# Side-chain swaps in a minibinder for lipoprotein signal peptidase

The target is lipoprotein signal peptidase from Pseudomonadota.

Target sequence: MKPRFALWVTFAVVVVILDQLTKQLMLNWLHEGDAVPMTDFFSLVLLYNRGAAFSFLAEHSGWQRWFFVGLAGVICLWLLRLTWRHQRERLQPFAFALIIGGAIGNVVDRLWHGAVVDFLYFHAGRYGWPAFNLADSAIFLGVCLMLWAQLRDARRQSAQENHS

Starting binder: MSEKEKKEVKAFLEFLKKAKEILLPVEPDLGEQLDIVIKAYEKTGGKSLFFPSDEMGQSGLYDIVKKHFN

All structures and outcomes here are computed predictions, not measurements.

## The binder's first and last helices

The starting binder is the first parent, the design to beat. What happens when its C-terminal end takes the swaps H68N and F69I?

Result: Predicted binding is about the same, and the parent stays. N68 still lies against target A35, and I69 against target P37. These modest contacts seem not to need rings in this parent.

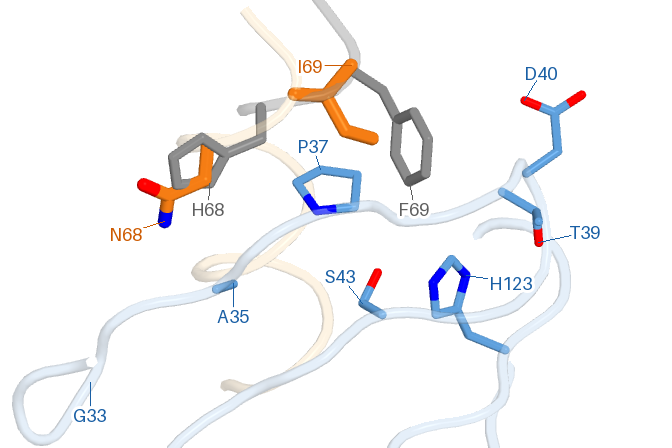
H68N and F69I, with old side chains in gray, new ones in orange, and target residues including A35, P37 and H123 in blue. Dashes in these pictures mark polar contacts in a single prediction; the text goes by what most predictions agree on, which may be fewer bonds.

How does the binder respond to I22E in helix 1, paired with I64L in helix 3?

Result: The modelled interface holds level, and neither swap is kept. E22 meets the same target residues as isoleucine, V143, M146 and L147, perhaps through the nonpolar stem of its side chain. L64 rests more fully on target G33, and binder Q58 gains contact with target P130.

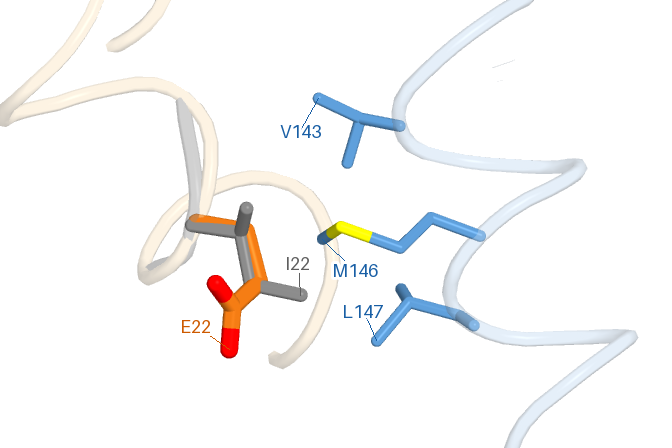
I22E beside target V143, M146 and L147.

What if helix 1 carries both F15R and L23W?

Result: This variant is a poorer predicted binder and is dropped. In the parent, F15 covers target C144 and L147, while L23 sits against target I139, F140 and V143. The variant cannot be placed reliably, so its contacts are unknown. A charge on this greasy surface or an oversized ring could be responsible.

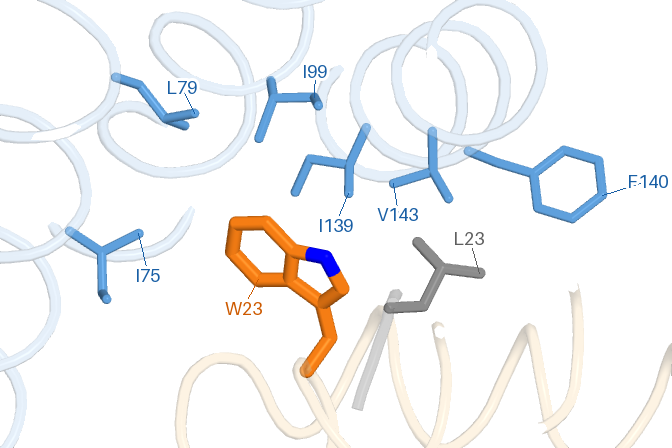
L23W among target residues including I139, F140 and V143.

Does it matter if the loop after helix 1 takes E27Q while the tail takes F69Y?

Result: The pair is predicted to diminish binding, so the parent stands. Binder E27 forms a salt bridge with target R110 and touches target I139, while binder F69 rests on target P37. Neutral glutamine cannot make that bridge, a plausible cost, but the variant has no trustworthy pose and the tyrosine may contribute too.

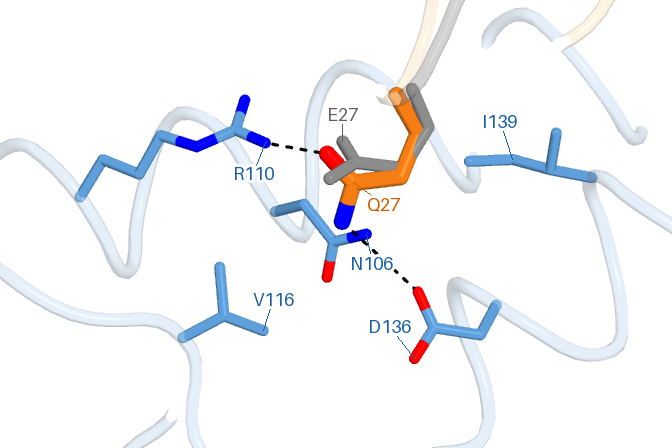
E27Q near target N106, R110 and I139.

## Facing the target's strands

What comes of M56L, in the loop before helix 3, together with L61I within that helix?

Result: By the model, binding is about as likely as before, and the swaps are set aside. Where M56 has no consistent partner, L56 meets target G128, W129 and P130. I61 retains target L47 and Y121 and adds V45. Extra contacts evidently do not guarantee a better prediction.

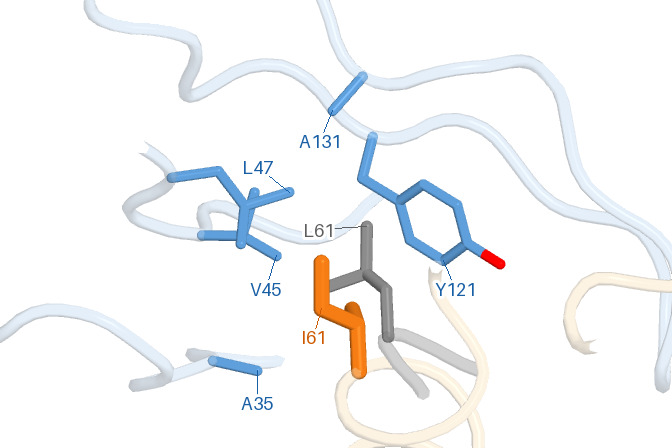
L61I facing target V45, L47 and Y121.

How do Q33N in helix 2 and V65H in helix 3 fare?

Result: The modelled interface improves, and this variant becomes the parent. V65 simply leans on target Y121. H65 keeps that contact, touches target R126, and hydrogen-bonds to target Y121 and the backbone of G125. N33 stays on target P130 but loses glutamine's hydrogen bond to the target A131 backbone. Histidine's ability to both pack and hydrogen-bond is a likely explanation, though neither swap is tested alone.

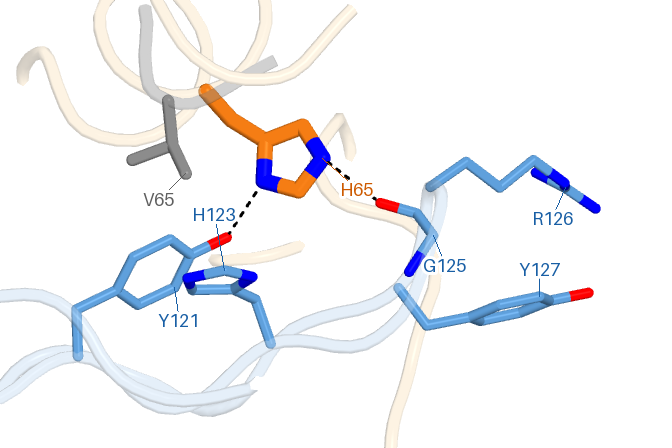
V65H near target Y121, G125 and R126, with the old binder laid onto the new pose.

## Around the turn into helix 2

What does P25K, near the end of helix 1, do by itself?

Result: The swap is expected to help, and it is carried forward. Proline and lysine both only graze target L71 and I75, so their own contacts do not explain the gain. Nearby, binder D29 picks up target G51 and a hydrogen bond to the A52 backbone, and binder E32 meets target A53, while binder L23 leaves target I139. Removing proline may let the turn settle differently.

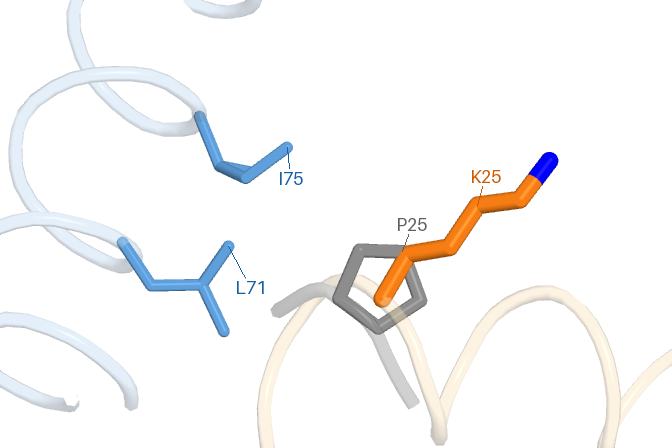
P25K beside target L71 and I75.

Suppose D29K reverses a charge in helix 2, and L49Y changes the following loop. What then?

Result: Predicted binding hardly moves, and the parent is retained. D29 hydrogen-bonds to the backbone of target G51, A52 and A53, whereas K29 touches target N49 and forms salt bridges with D118 and D136. Y49 only brushes target W129, which leucine packs against, and binder S53 loses a backbone hydrogen bond to target R126. Gains and losses may cancel.

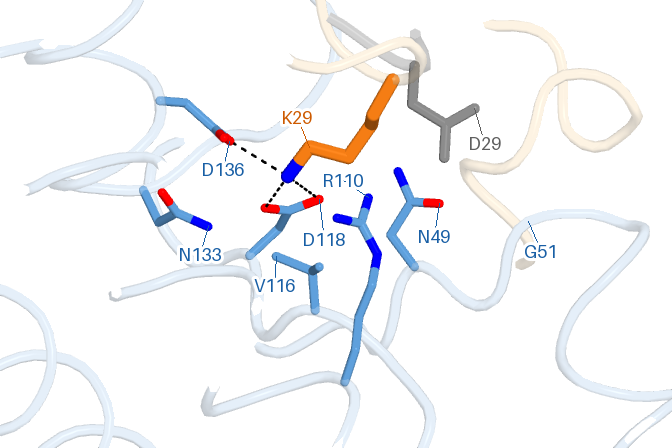
D29K with target N49, D118 and D136.

## The surface around target P130 and Y121

What is the effect of two aromatic swaps, L30F and L61Y?

Result: The variant is less likely to bind, by the model, and is discarded. F30 keeps target D136 but trades I139 for F132 and F140. Y61 keeps target L47, P130 and A131 but loses Y121. Binder Q58 loses its hydrogen bond to target D118, and binder E27 ends up near the like-charged target D136. One or both rings may be too bulky for sites that suit leucine.

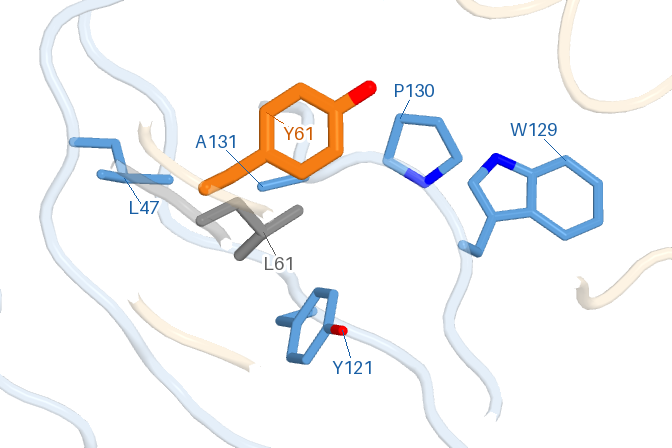
L61Y among target L47, Y121, P130 and A131.

And if L61R is combined with F69I?

Result: The modelled interface deteriorates, leaving the parent in place. R61 holds target P130 and A131 but gives up L47 and Y121, suggesting that a charge fits this nonpolar patch poorly. In this parent F69 spans target A35, P37, S43, Y121 and H123, while I69 reaches only H123. F69I may therefore cost more here than in the starting binder.

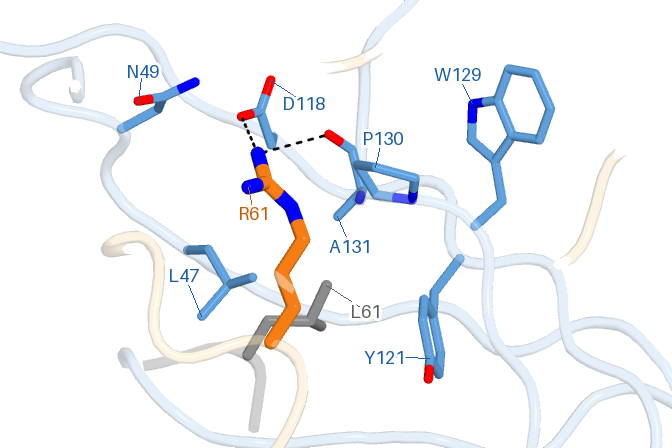
L61R near target L47, Y121, P130 and A131.

## The binder's long loop and tail

What happens when S53A removes a hydroxyl from the long loop between helices 2 and 3?

Result: The prediction is essentially unchanged, and serine stays. A53 loses the side-chain hydrogen bond to the backbone of target R126, but the bond between the two backbones survives. The hydroxyl appears dispensable.

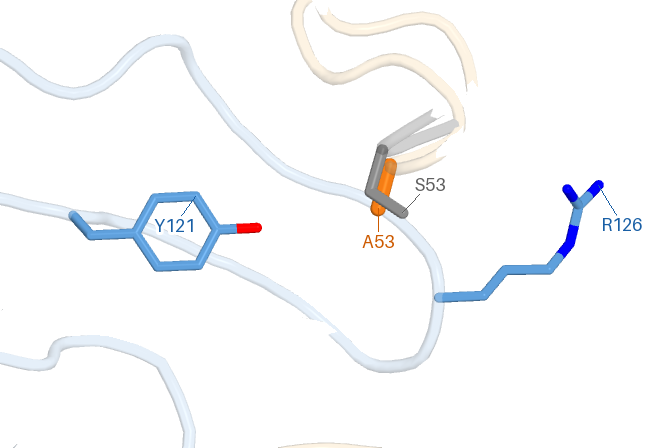
S53A beside target Y121 and R126.

How do I64V and F69N affect the far end of the binder?

Result: Together they are expected to hurt, and both are rejected. I64 contacts target G33, V45 and L47, whereas the shorter valine meets just A35. N69 finds no lasting partner on the patch that phenylalanine covers. Lost nonpolar packing at either position could explain the outcome.

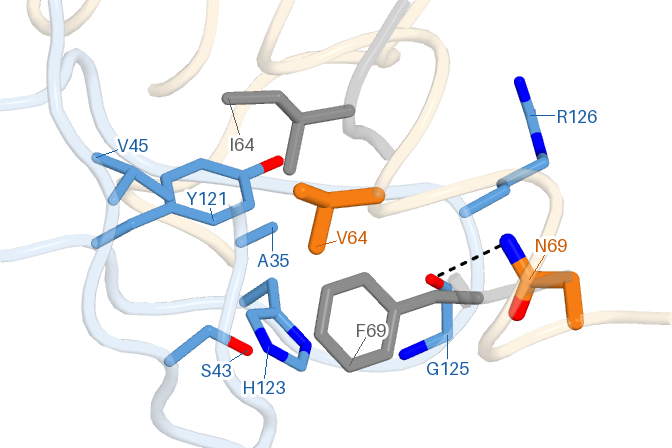
F69N and I64V near target A35, V45, Y121 and H123, with the old binder laid onto the new pose.

What about L23I in helix 1 with F51P in the long loop?

Result: This is a far better predicted binder, and it becomes the parent. I23 touches target F140 and V143, just as leucine does. P51 preserves the backbone hydrogen bond with target G128 and packs against that residue instead of P130. Binder V26 gains target I139, while binder Q58 loses its bond to target D118. These small shifts do not readily explain so large a gain. Proline may stiffen the loop in a useful shape, but its effect cannot be separated from that of L23I.

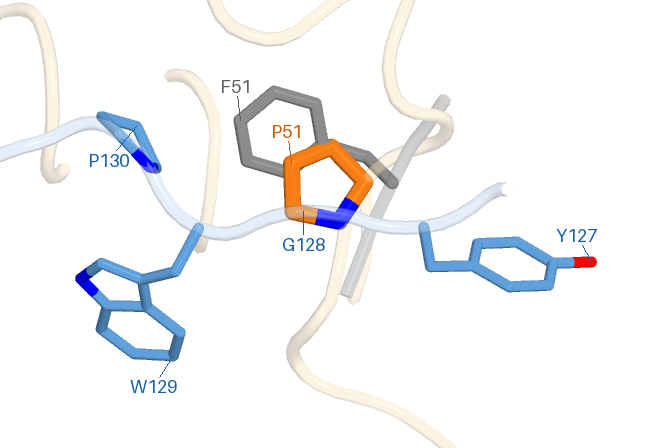
F51P alongside target Y127, G128, W129 and P130.

## Helices 2 and 3 and their connection

Where do L34M in helix 2 and Q58W in the long loop lead?

Result: Binding is predicted to diminish, so neither is adopted. M34 keeps leucine's contact with target F140. Q58 lies against target P130 and A131 and hydrogen-bonds to the latter's backbone, and W58 exchanges all this for contact with target A52. That makes tryptophan the likelier cause, although the pair leaves it unproven.

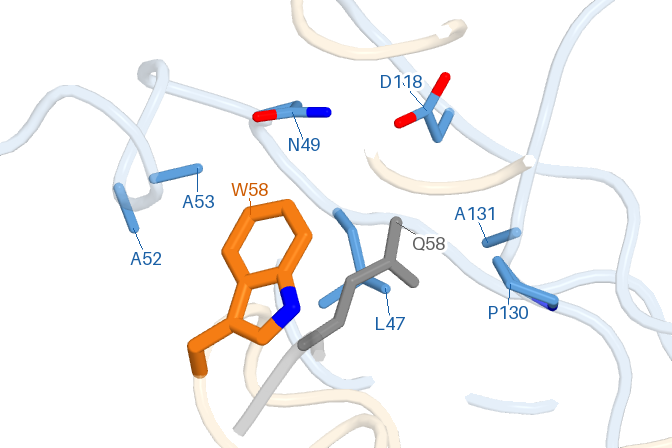
Q58W with target A52, P130 and A131.

How does a variant with D29Y and H65M compare?

Result: It is a poorer predicted binder than the parent, which stays. In this parent D29 forms a salt bridge with target R110, and Y29 loses it while gaining a hydrogen bond to target D136. M65 still touches target Y121 but lacks histidine's hydrogen bonds to Y121 and G125. Either polar loss may matter, though the tolerance of D29K in an earlier parent suggests that aspartate is not essential.

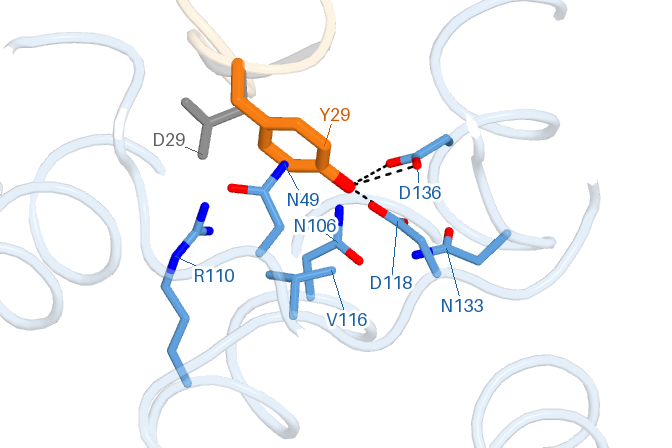
D29Y near target N49, R110, V116 and D136.

What follows from pairing M56S with L61I?

Result: The modelled interface deteriorates, and the swaps are not kept. M56 now lies across target Y121, G128 and W129, whereas the small serine merely skims P130. I61 retains most of leucine's partners, losing target P130. Since L61I is tolerated alongside M56L, the loss of a large nonpolar side chain at 56 is the likelier cause, although that comparison involves a different parent.

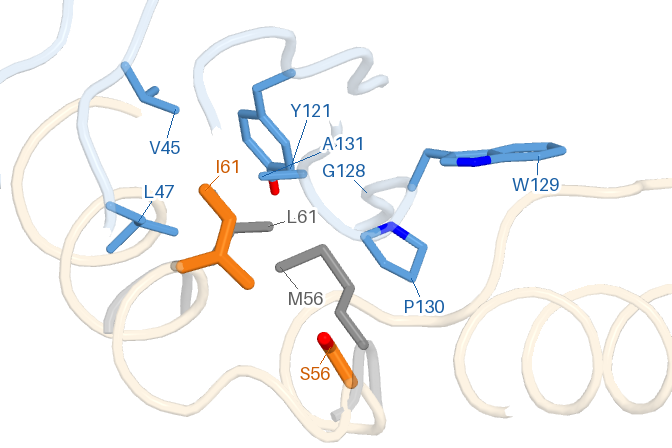
L61I and M56S among target L47, Y121, G128, W129 and P130.

## The whole interface

The best design carries L23I, P25K, Q33N, F51P and V65H. It is a far better predicted binder than the start, with a confidently modelled interface.

Final binder: MSEKEKKEVKAFLEFLKKAKEIILKVEPDLGENLDIVIKAYEKTGGKSLFPPSDEMGQSGLYDIHKKHFN

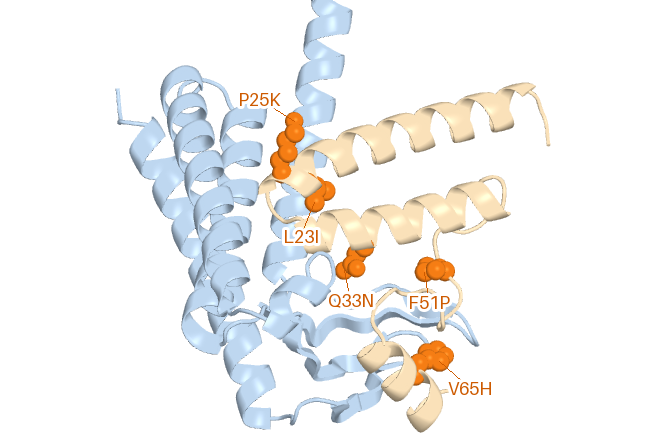
The final complex, with the target in pale blue, the binder in pale orange, and side chains that differ from the start as orange spheres.

Against the target's helical surface from I139 to L151, the predictions favor nonpolar binder residues: F15, I22, I23, L30 and L34, although position 22 tolerates glutamate. Near the turn into helix 2, they favor lysine over proline at 25, and the best design pairs acidic E27 and D29 with target R110.

Along the target's strands, the favored binder makes backbone hydrogen bonds from P51 and S53 to target G128 and R126. It packs M56, L61, I64 and F69 against the sheet, and uses Q58 and H65 to hydrogen-bond with target A131, Y121 and G125.

The predictions argue against charges at binder positions 15 and 61, bulky rings at 23, 30, 58 and 61, small polar residues at 56 and 69, and removing the charge at 27 or the hydrogen bonds at 65. Each of these cautions is inferred from paired swaps, so none is established for one position alone.